The starting design is a 118-residue nanobody directed at a protein adenylyltransferase from Methanomicrobiaceae, or possibly one domain of that enzyme.

Target sequence: MKQVDPTKAILTKEEVISILKKEMPYLKEHFNVSEIALFGSYARDEADIKSDIDILVTYSKTPGMISFMKLENYLTDLFGVKVDLVLKNALRPNIGKSVLNEAMYA

Starting nanobody: QVQLQESGGGLVQAGGSLRLSCAASGTTSTARYMGWYRQAPGKERELVAGILKTGTTIYADSVKSRFTISRDNAKNTVYLQMNSLKPEDTAVYYCAARFREGRGSAYWGQGTQVTVSS

Co-folded model of the target and the binder:
């Protein structure tokens, strides 16, 4: 019997997306989120146990800095994994292309 | 140190039921995520079901409507009620948990065998 690989992330990209979909009513109501997506190592199926969850967000109303930090902290607490939150409309042209190409929307 | 202990595995006939339990010890923190994973011989580990501290659940498509995950936050314990078991559910079932301690705090249990005979 093979042992589970303790170095791989315990949630796959599909599982992260499923959780985000279920959280969307709360995120929309309490954080003014209109769209949310996964990118980075989780979206590429390359995440290990130490990997951050990279999340791309669009707001229905532009957040202040405190509101943005509260959302990042909420998602970090929700998953128990550090979340790196990125505003979609703040993406630089060159970096933004690769992020948008790999993004998986909830 | 955090330890996870599974129980409730065994041999059962197809169509039968089992209830798995997994308790976390060695911490006063409530797990943010607890989940059940399974691995059959020669296969990759796969999610069976997961549950957040908030009660939000996820399920593998192959077990939806047959399995129910639940948790008792006060006991740091997760349960998996497995109904209508099929031979393809045969695997070692592992408990996993993540806690709020900084980055990368994840733990695995030793596993409990579930065998479903036809």
């Amino acid at each position: 019997m093979k042992q589970v690989d303790p170095t791989k992330a315990i949630l796959t990209k599909e599982e992260v997306i499923s959780i985000l979909k279920k959280e969307m009513p709360y995120l929309k109501e309490h954080f003014n989120v209109s769209e949310i997506a996964l990118f980075g190592s989780y979206a590429r199926d390359e995440a290990d146990i130490k990997s951050d969850i990279d999340i791309l967000v669009t707001y229905s109303k532009t957040p202040g800095m405190i509101s943005f930090m509260k959302l990042e902290n909420y998602l970090t607490d929700l998953f128990g994994v550090k979340v790196d939150l990125v505003l979609k409309n703040a993406l630089r042209p060159n970096i933004g292309k690769s992020v948008l190409n790999e993004a998986m929307y909830a | 140190q955090v330890q996870l202990q599974e129980s409730g595995g065994g041999l059962v006939q197809a169509g039968g039921s089992l209830r798995l339990s997994c308790a976390a010890s060695g911490t006063t923190s409530t797990a943010r995520y607890m989940g059940w994973y399974r691995q059959a011989p020669g296969k990759e580990r796969e999610l069976v079901a997961g549950i957040l501290k908030t009660g939000t659940t996820i399920y593998a498509d192959s077990v939806k409507s047959r399995f129910t995950i639940s948790r008792d936050n006060a006991k740091n314990t997760v349960y998996l009620q497995m109904n209508s078991l099929k031979p393809e559910d045969t695997a070692v079932y592992y408990c996993a948990a993540r806690f709020r301690e900084g980055r990368g705090s994840a733990y695995w249990g030793q596993g409990t065998q579930v065998t479903v005979s036809s």

All structures here are computed, and each effect comes from comparing modelled interfaces, with nothing measured. Numbering runs sequentially along each chain and follows no antibody scheme.

The nanobody uses its framework as well as its three CDR loops. Framework residues Tyr37, Tyr94 and Trp108, with Ala96 of CDR3, gather around Val4 and Ile10 near the target's N-terminus. CDR2 lies along the target helix that carries Glu15, Ser18, Ile19, Lys22 and Glu23. Arg32 of CDR1 and Arg98 of CDR3 reach the end of another target helix and the loop after it, from Asp77 to Val81.

The first mutant is L52V, in CDR2, where the leucine rests against the target's Ile19 and Leu78. Given this change, predicted binding rises sharply. Valine keeps both hydrophobic partners, and other binder residues gain contacts: Tyr33 reaches target Ile19, Tyr37 hydrogen bonds to target Glu15, and Thr54 to target Glu23. The shorter side chain probably lets the nanobody settle closer to the helix while still covering the nonpolar patch. This mutant becomes the current lead.

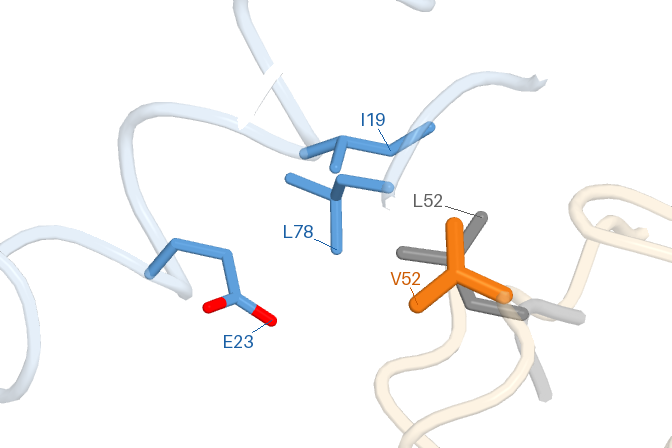
L52V beside target Ile19, Glu23 and Leu78, with the old side chain in gray, the new one in orange and the target's residues in blue. Each close-up shows one of several predicted models, with close polar atoms joined by dashes; only those that persist from model to model count as bonds in the text.

R32T replaces the CDR1 arginine that lies against target Asp77 and Gly80 and forms a salt bridge with the aspartate. If this change were made, binding would probably be compromised. Threonine touches the same residues but trades the salt bridge for a hydrogen bond to the Gly80 backbone. The contacts just gained by the binder's Tyr33 and Tyr37 also disappear, which suggests that arginine helps set the position of the wider interface.

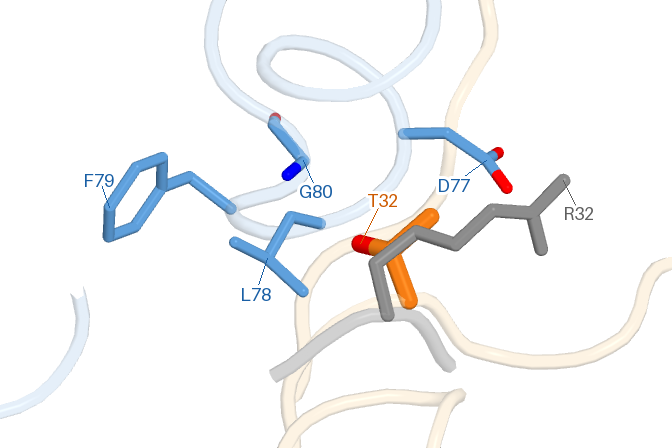
R32T with target Asp77, Leu78, Phe79 and Gly80.

R32H puts histidine in place of the same salt-bridging arginine. Relative to the current lead, it makes the modelled interaction weaker. The ring still meets target Asp77 and Gly80, but the salt bridge is gone. A shorter, mostly neutral side chain seems unable to reproduce the way arginine engages this helix end.

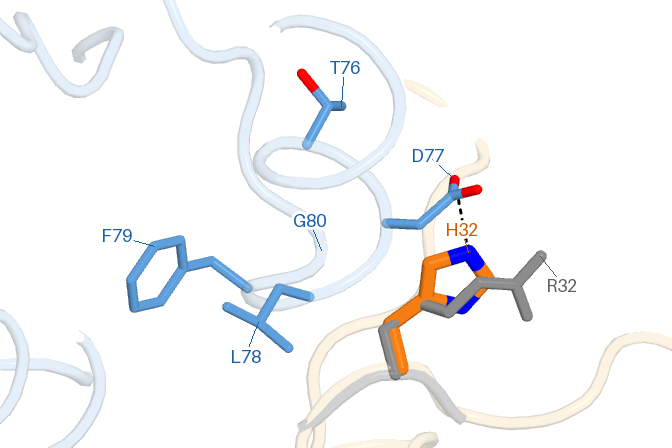
R32H with the target stretch from Thr76 to Gly80.

I58L alters a CDR2 residue that lies across target Glu15, Ser18 and Ile19. Predicted binding after this change is weaker. Leucine loses Ser18, while the binder's Tyr33 lets go of target Ile19, Tyr37 loses its hydrogen bond to target Glu15, and Ala96 leaves target Ile10. The two side chains are isomers, so shape is the likely cause: isoleucine branches nearer the backbone and may fit this helix face more closely.

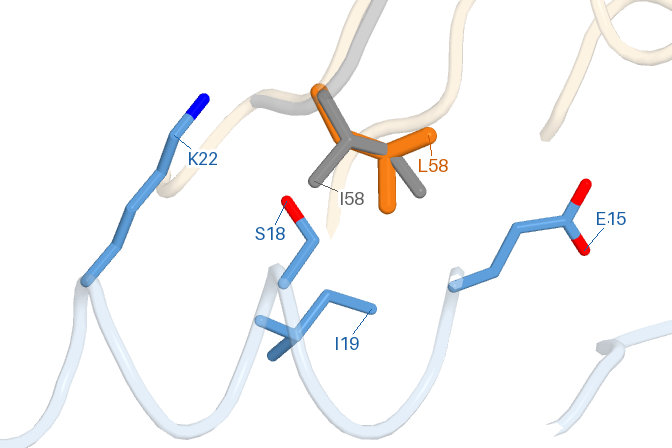
I58L with target Glu15, Ser18, Ile19 and Lys22.

The next mutant combines I58Q, at that same helix contact, with A96W, at a CDR3 alanine that touches target Ile10. For the binder carrying both, association is predicted to be strongly disfavored relative to the current lead. No reliable bound arrangement emerges, so there are no new contacts to read. Glutamine puts a polar group by target Ile19, and tryptophan adds much bulk near Ile10. Either could be responsible.

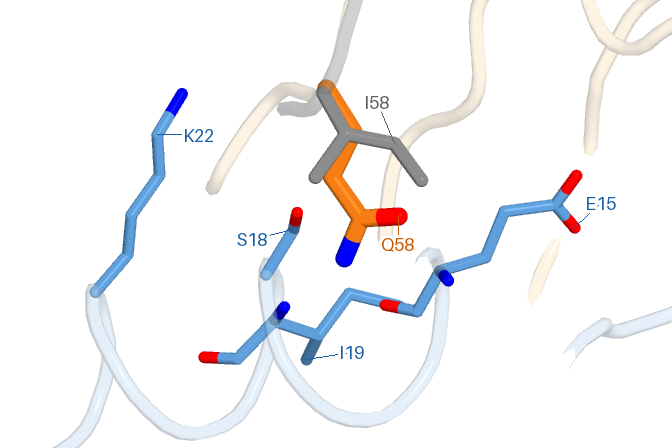
I58Q laid onto the earlier design's pose, with target Glu15, Ser18, Ile19 and Lys22.

T54R and E101A come together. Thr54 in CDR2 hydrogen bonds to target Glu23, while Glu101 in CDR3 has no consistent partner. In the presence of both changes, modelled binding appears enhanced. Arg54 forms a salt bridge with Glu23, lies against target Tyr26 and Leu78, and hydrogen bonds to target Tyr74. Its long stem and charged tip plausibly suit this mixed aromatic and acidic site between the helices. Ala101 also finds a nonpolar contact, with target Val81, so the credit cannot be divided. Both changes pass into the current lead.

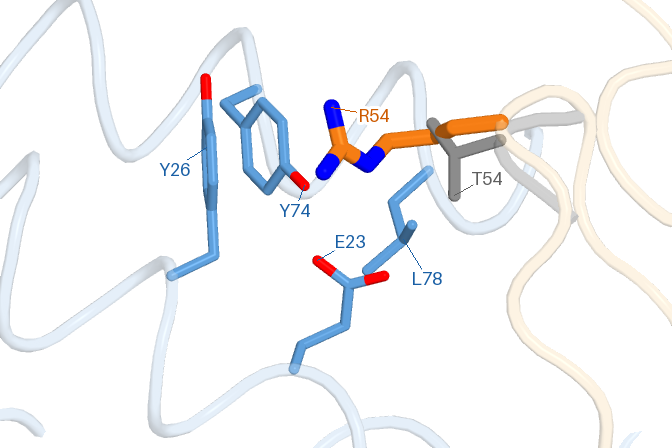
T54R with target Glu23, Tyr26, Tyr74 and Leu78.

I58L is now paired with A97D. Ile58 still spans target Glu15, Ser18 and Ile19, and Ala97 in CDR3 only grazes target Ile10. Given the pair, predicted binding drops steeply, and the complex cannot be modelled with confidence. I58L was already unfavorable alone in the earlier background. Aspartate may add to the cost by placing a charge near a hydrophobic residue, or by disturbing the base of CDR3.

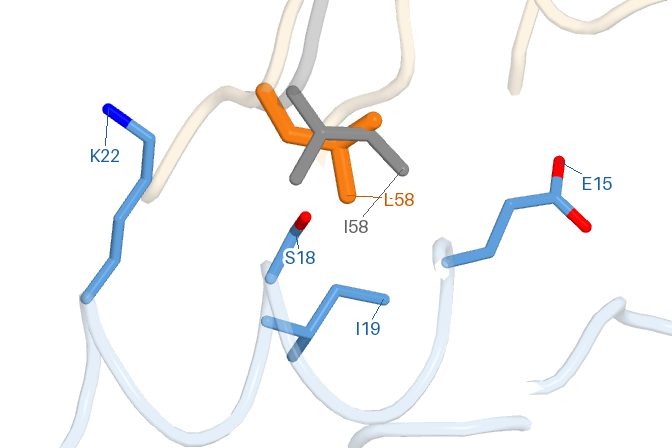
I58L with target Glu15, Ser18, Ile19 and Lys22.

R32K keeps a positive charge at the position that pairs with target Asp77 and touches Gly80. If this change were made, binding would probably be badly compromised. Lysine retains those contacts, salt bridge included, and the binder's Ala101 even gains a backbone hydrogen bond to Gly80. However, the binder's Arg54 leaves target Tyr26 and Arg98 leaves target Ile10. These shifts hardly explain so large a loss. Taken with the threonine and histidine results, it suggests that arginine's broad, flat guanidinium group matters beyond its charge.

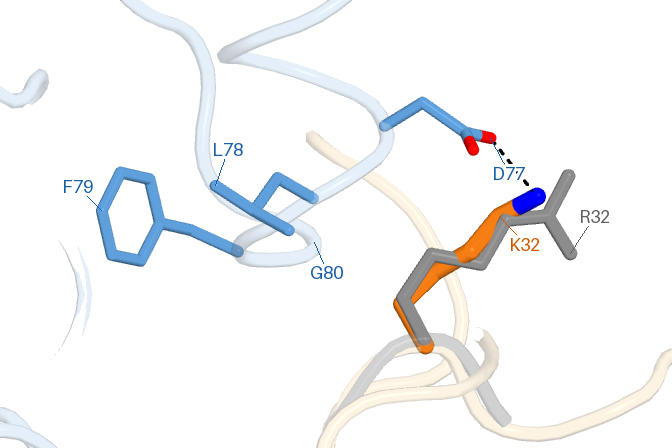
R32K with target Asp77, Leu78, Phe79 and Gly80.

Y33R changes the neighboring CDR1 tyrosine, which sits against target Leu11 and Ile19. Relative to the current lead, it makes the predicted interaction much weaker. The model finds no dependable placement for the nanobody. A likely reason is that this hydrophobic surface suits an aromatic ring and offers little to compensate a buried charge.

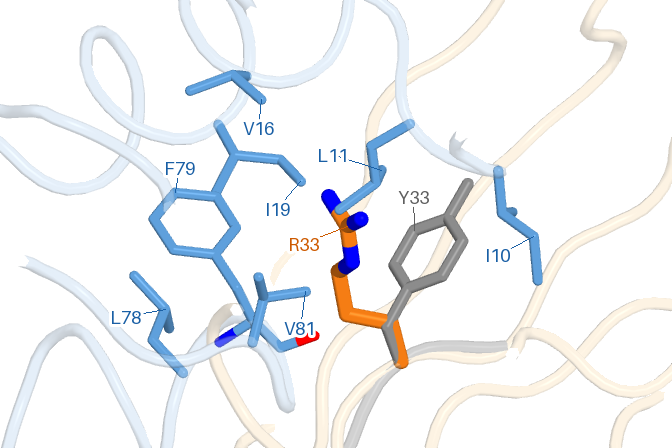
Y33R laid onto the earlier design's pose, with target Ile10, Leu11, Val16, Ile19, Leu78, Phe79 and Val81.

V52T and A106L alter the valine on target Ile19 and Leu78 and a CDR3 alanine touching target Ile49. Computed binding after these changes is far weaker, again without a trustworthy pose. Threonine has nearly the shape of valine but brings a hydroxyl to a nonpolar patch, while leucine may crowd the space that alanine occupies. This mutant cannot separate the two effects.

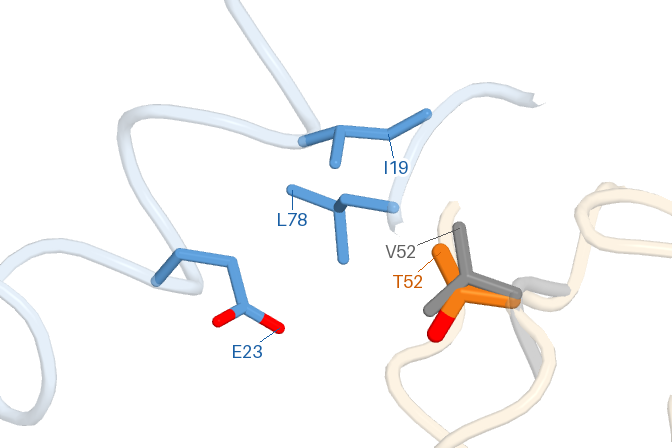
V52T laid onto the earlier design's pose, with target Ile19, Glu23 and Leu78.

A97E and F99E introduce glutamates at CDR3 positions that only brush the target, at Ile10 and Gly80 respectively. For this binder, association is predicted to be heavily disfavored relative to the current lead. Both contacts remain marginal and the binder's Ala106 gains a contact with target Ile10, so the interface offers no clear explanation. The original residues may support the loop's shape, which the added charges could upset.

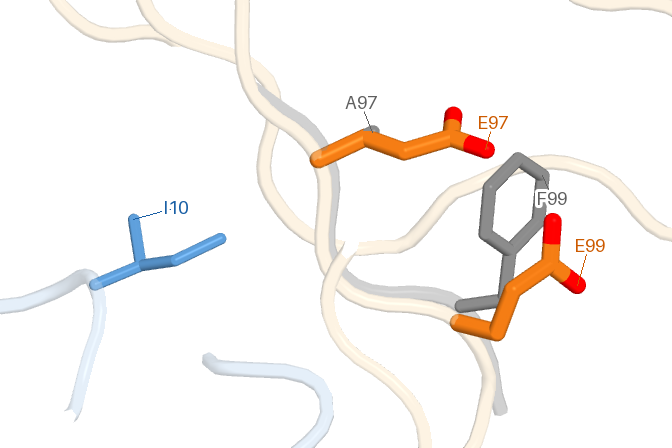
A97E and F99E with target Ile10.

The following mutant carries S29D and R98N. Ser29 in CDR1 makes no regular contact, whereas Arg98 in CDR3 touches target Ile10, Gly80 and Val81 and hydrogen bonds to the backbones of target Ile49 and Gly80. In the presence of these changes, predicted binding appears enhanced. Asn98 stays against Gly80 and hydrogen bonds to the backbone of target Phe79, while the binder's Ala106 moves from Ile49 to Ile10. A compact, neutral amide may suit the exposed backbone at this helix end, even with fewer partners. Asp29 stays off the target, but an indirect contribution cannot be excluded. Both changes join the current lead.

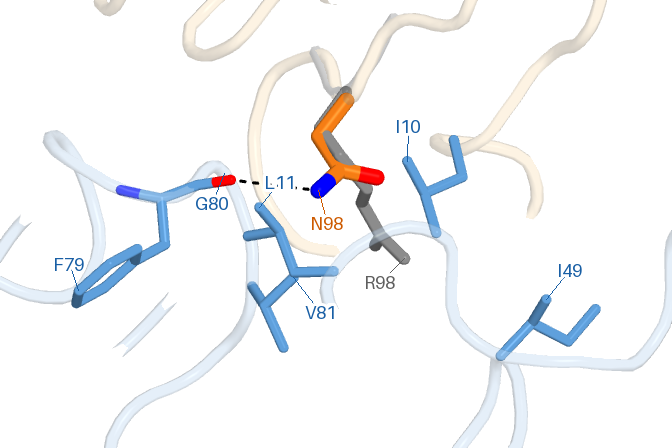
R98N with target Ile10, Leu11, Ile49, Phe79, Gly80 and Val81.

Y33K replaces the tyrosine that now covers target Ile10, Leu11 and Ile19. Given this change, predicted binding falls a long way, and no convincing complex forms in the model. As with arginine here, the probable cost is exchanging a broad ring for a flexible, charged chain among hydrophobic residues.

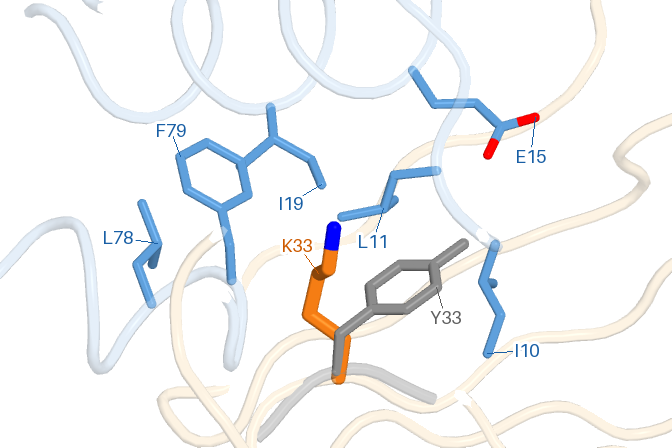
Y33K laid onto the earlier design's pose, with target Ile10, Leu11, Glu15, Ile19, Leu78 and Phe79.

V52H tests the contact with target Ile19 and Leu78 on its own. If it were made, binding would probably be severely compromised. The modelled placement is too uncertain to yield contacts. Histidine is both larger and more polar than valine, and the variants at this position together suggest a tight site that prefers a small hydrocarbon side chain.

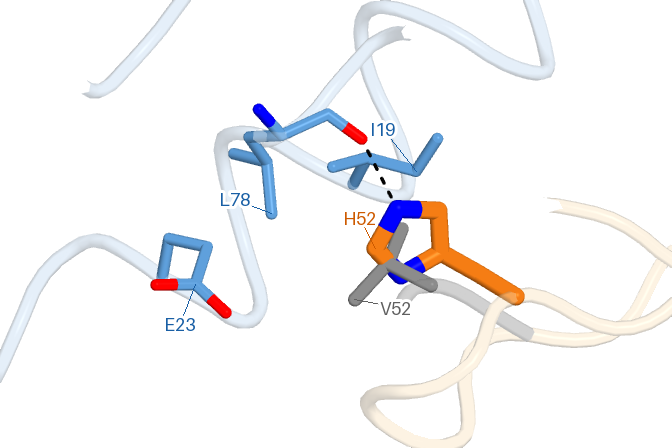
V52H with target Ile19, Glu23 and Leu78.

N98D and F99N change adjacent CDR3 residues. Asn98 hydrogen bonds to the target's Phe79 backbone and touches Gly80, which Phe99 just skims. Relative to the current lead, the pair makes the modelled interaction much weaker. Asp98 loses both contacts and rests on target Ile10 instead. The binder's Arg100 reaches target Tyr42 and Ile49, while Arg54 leaves target Tyr26. Aspartate's side chain cannot donate a hydrogen bond to a backbone carbonyl as asparagine's can, which may matter here. Asn99 remains peripheral, but losing the phenylalanine could also reshape the loop.

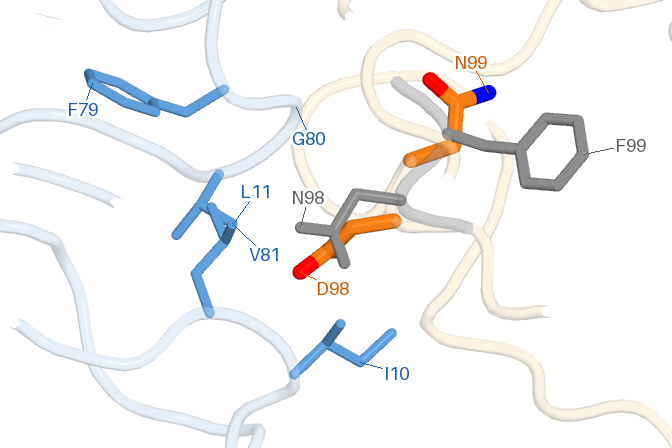
N98D and F99N with target Ile10, Leu11, Phe79, Gly80 and Val81.

Y33I and R54K replace the tyrosine over target Ile10, Leu11 and Ile19 and the arginine that now lies against target Tyr26 and Tyr74, hydrogen bonding to the latter. Predicted binding after these changes is far weaker. Ile33 keeps Leu11 and reaches target Phe79 but gives up Ile10 and Ile19. Lys54 keeps the Tyr74 hydrogen bond and forms a salt bridge with target Glu23, yet no longer lies against the tyrosine rings. The binder's Tyr37 also loses target Glu15. Each change removes a flat group, so poorer surface coverage is a plausible cause, though neither is isolated.

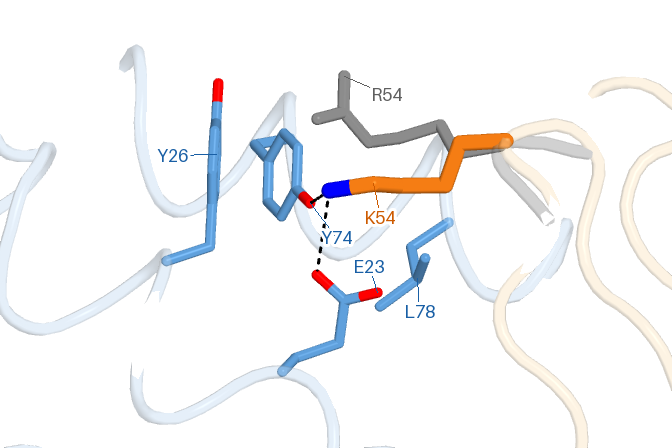
R54K with target Glu23, Tyr26, Tyr74 and Leu78.

N98H and A106L enlarge two CDR3 residues, the asparagine at target Phe79 and Gly80 and the alanine on target Ile10. For the binder carrying them, association is expected to be strongly disfavored relative to the current lead. The model settles on no credible pose. Histidine may miss the backbone hydrogen bond, and leucine may be too bulky. Both mutants containing A106L fare very poorly, which casts suspicion on it, although each has a second change.

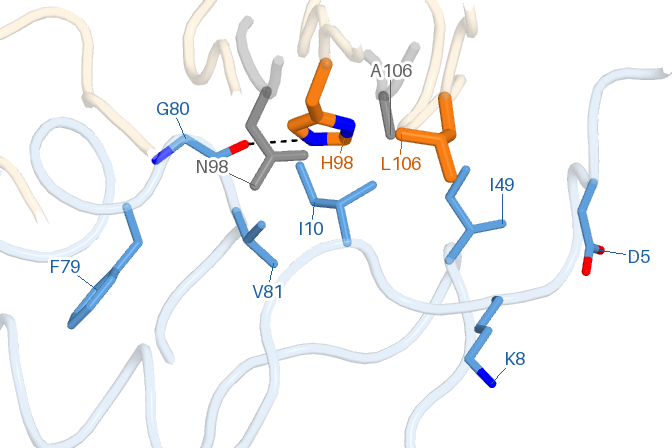
N98H and A106L with target Asp5, Lys8, Ile10, Ile49, Phe79, Gly80 and Val81.

T57Q and A101L alter a CDR2 residue whose backbone hydrogen bonds to target Lys22 and the CDR3 alanine touching target Val81. In their presence, predicted binding appears essentially unaffected. Gln57 preserves the hydrogen bond, as is reasonable for one made by the main chain. Leu101 has no lasting contact, while the binder's Arg100 picks up target Asn73 and Thr76, and Tyr33 reaches target Phe79. These gains may offset the loss of Val81. Neither change is carried forward.

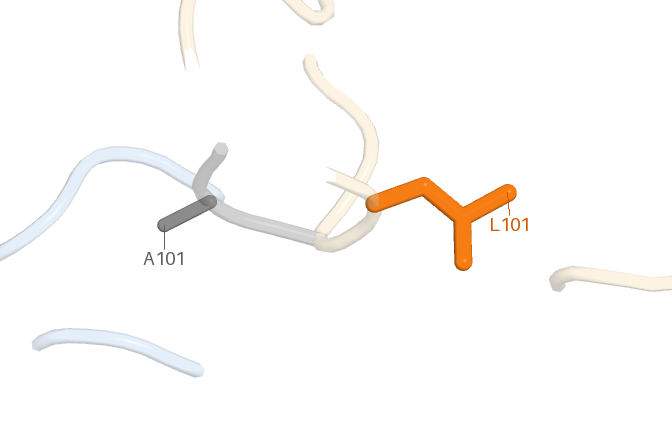
A101L with the old binder laid onto the new pose and no target residue close enough to be drawn.

The best design overall carries S29D, L52V, T54R, R98N and E101A. It is predicted to bind far better than the starting nanobody, and its interface is modelled with confidence.

Final nanobody: QVQLQESGGGLVQAGGSLRLSCAASGTTDTARYMGWYRQAPGKERELVAGIVKRGTTIYADSVKSRFTISRDNAKNTVYLQMNSLKPEDTAVYYCAANFRAGRGSAYWGQGTQVTVSS

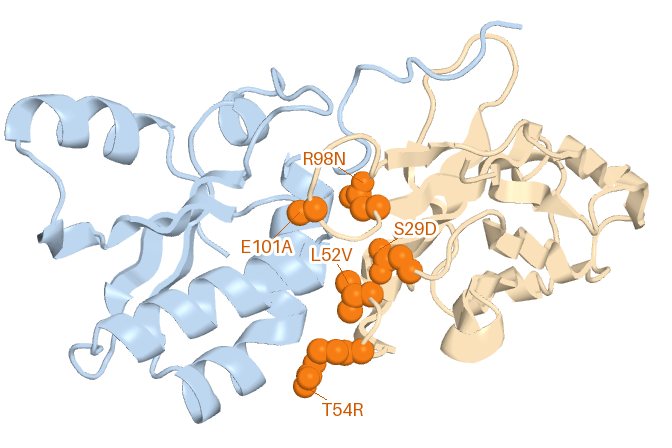
The whole final complex, with the target in pale blue, the binder in pale orange and the side chains that differ from the start as orange spheres.

For this target, the predictions favor close, nonpolar coverage of Ile10, Leu11, Ile19 and Leu78. On the binder, that means an aromatic tyrosine at 33, a small valine at 52 and isoleucine at 58. Framework residues Tyr37, Tyr94 and Trp108, none of them varied, complete the surface over target Val4, Ile10 and Glu15. Around this core, the models prefer arginine specifically at 32, facing target Asp77. On the evidence of paired changes, they also favor arginine at 54, by target Tyr26 and Tyr74, and asparagine at 98, by the target's Phe79 backbone. Binder positions 57 and 101 appear to allow some freedom.

The predictions argue against positive charge at binder position 33, a larger or polar residue at 52, and assuming that lysine can stand in for arginine or leucine for isoleucine. With less certainty, since these changes always came in pairs, they also discourage bulk at 96 and 106, acidic residues from 97 to 99, and removal of Phe99.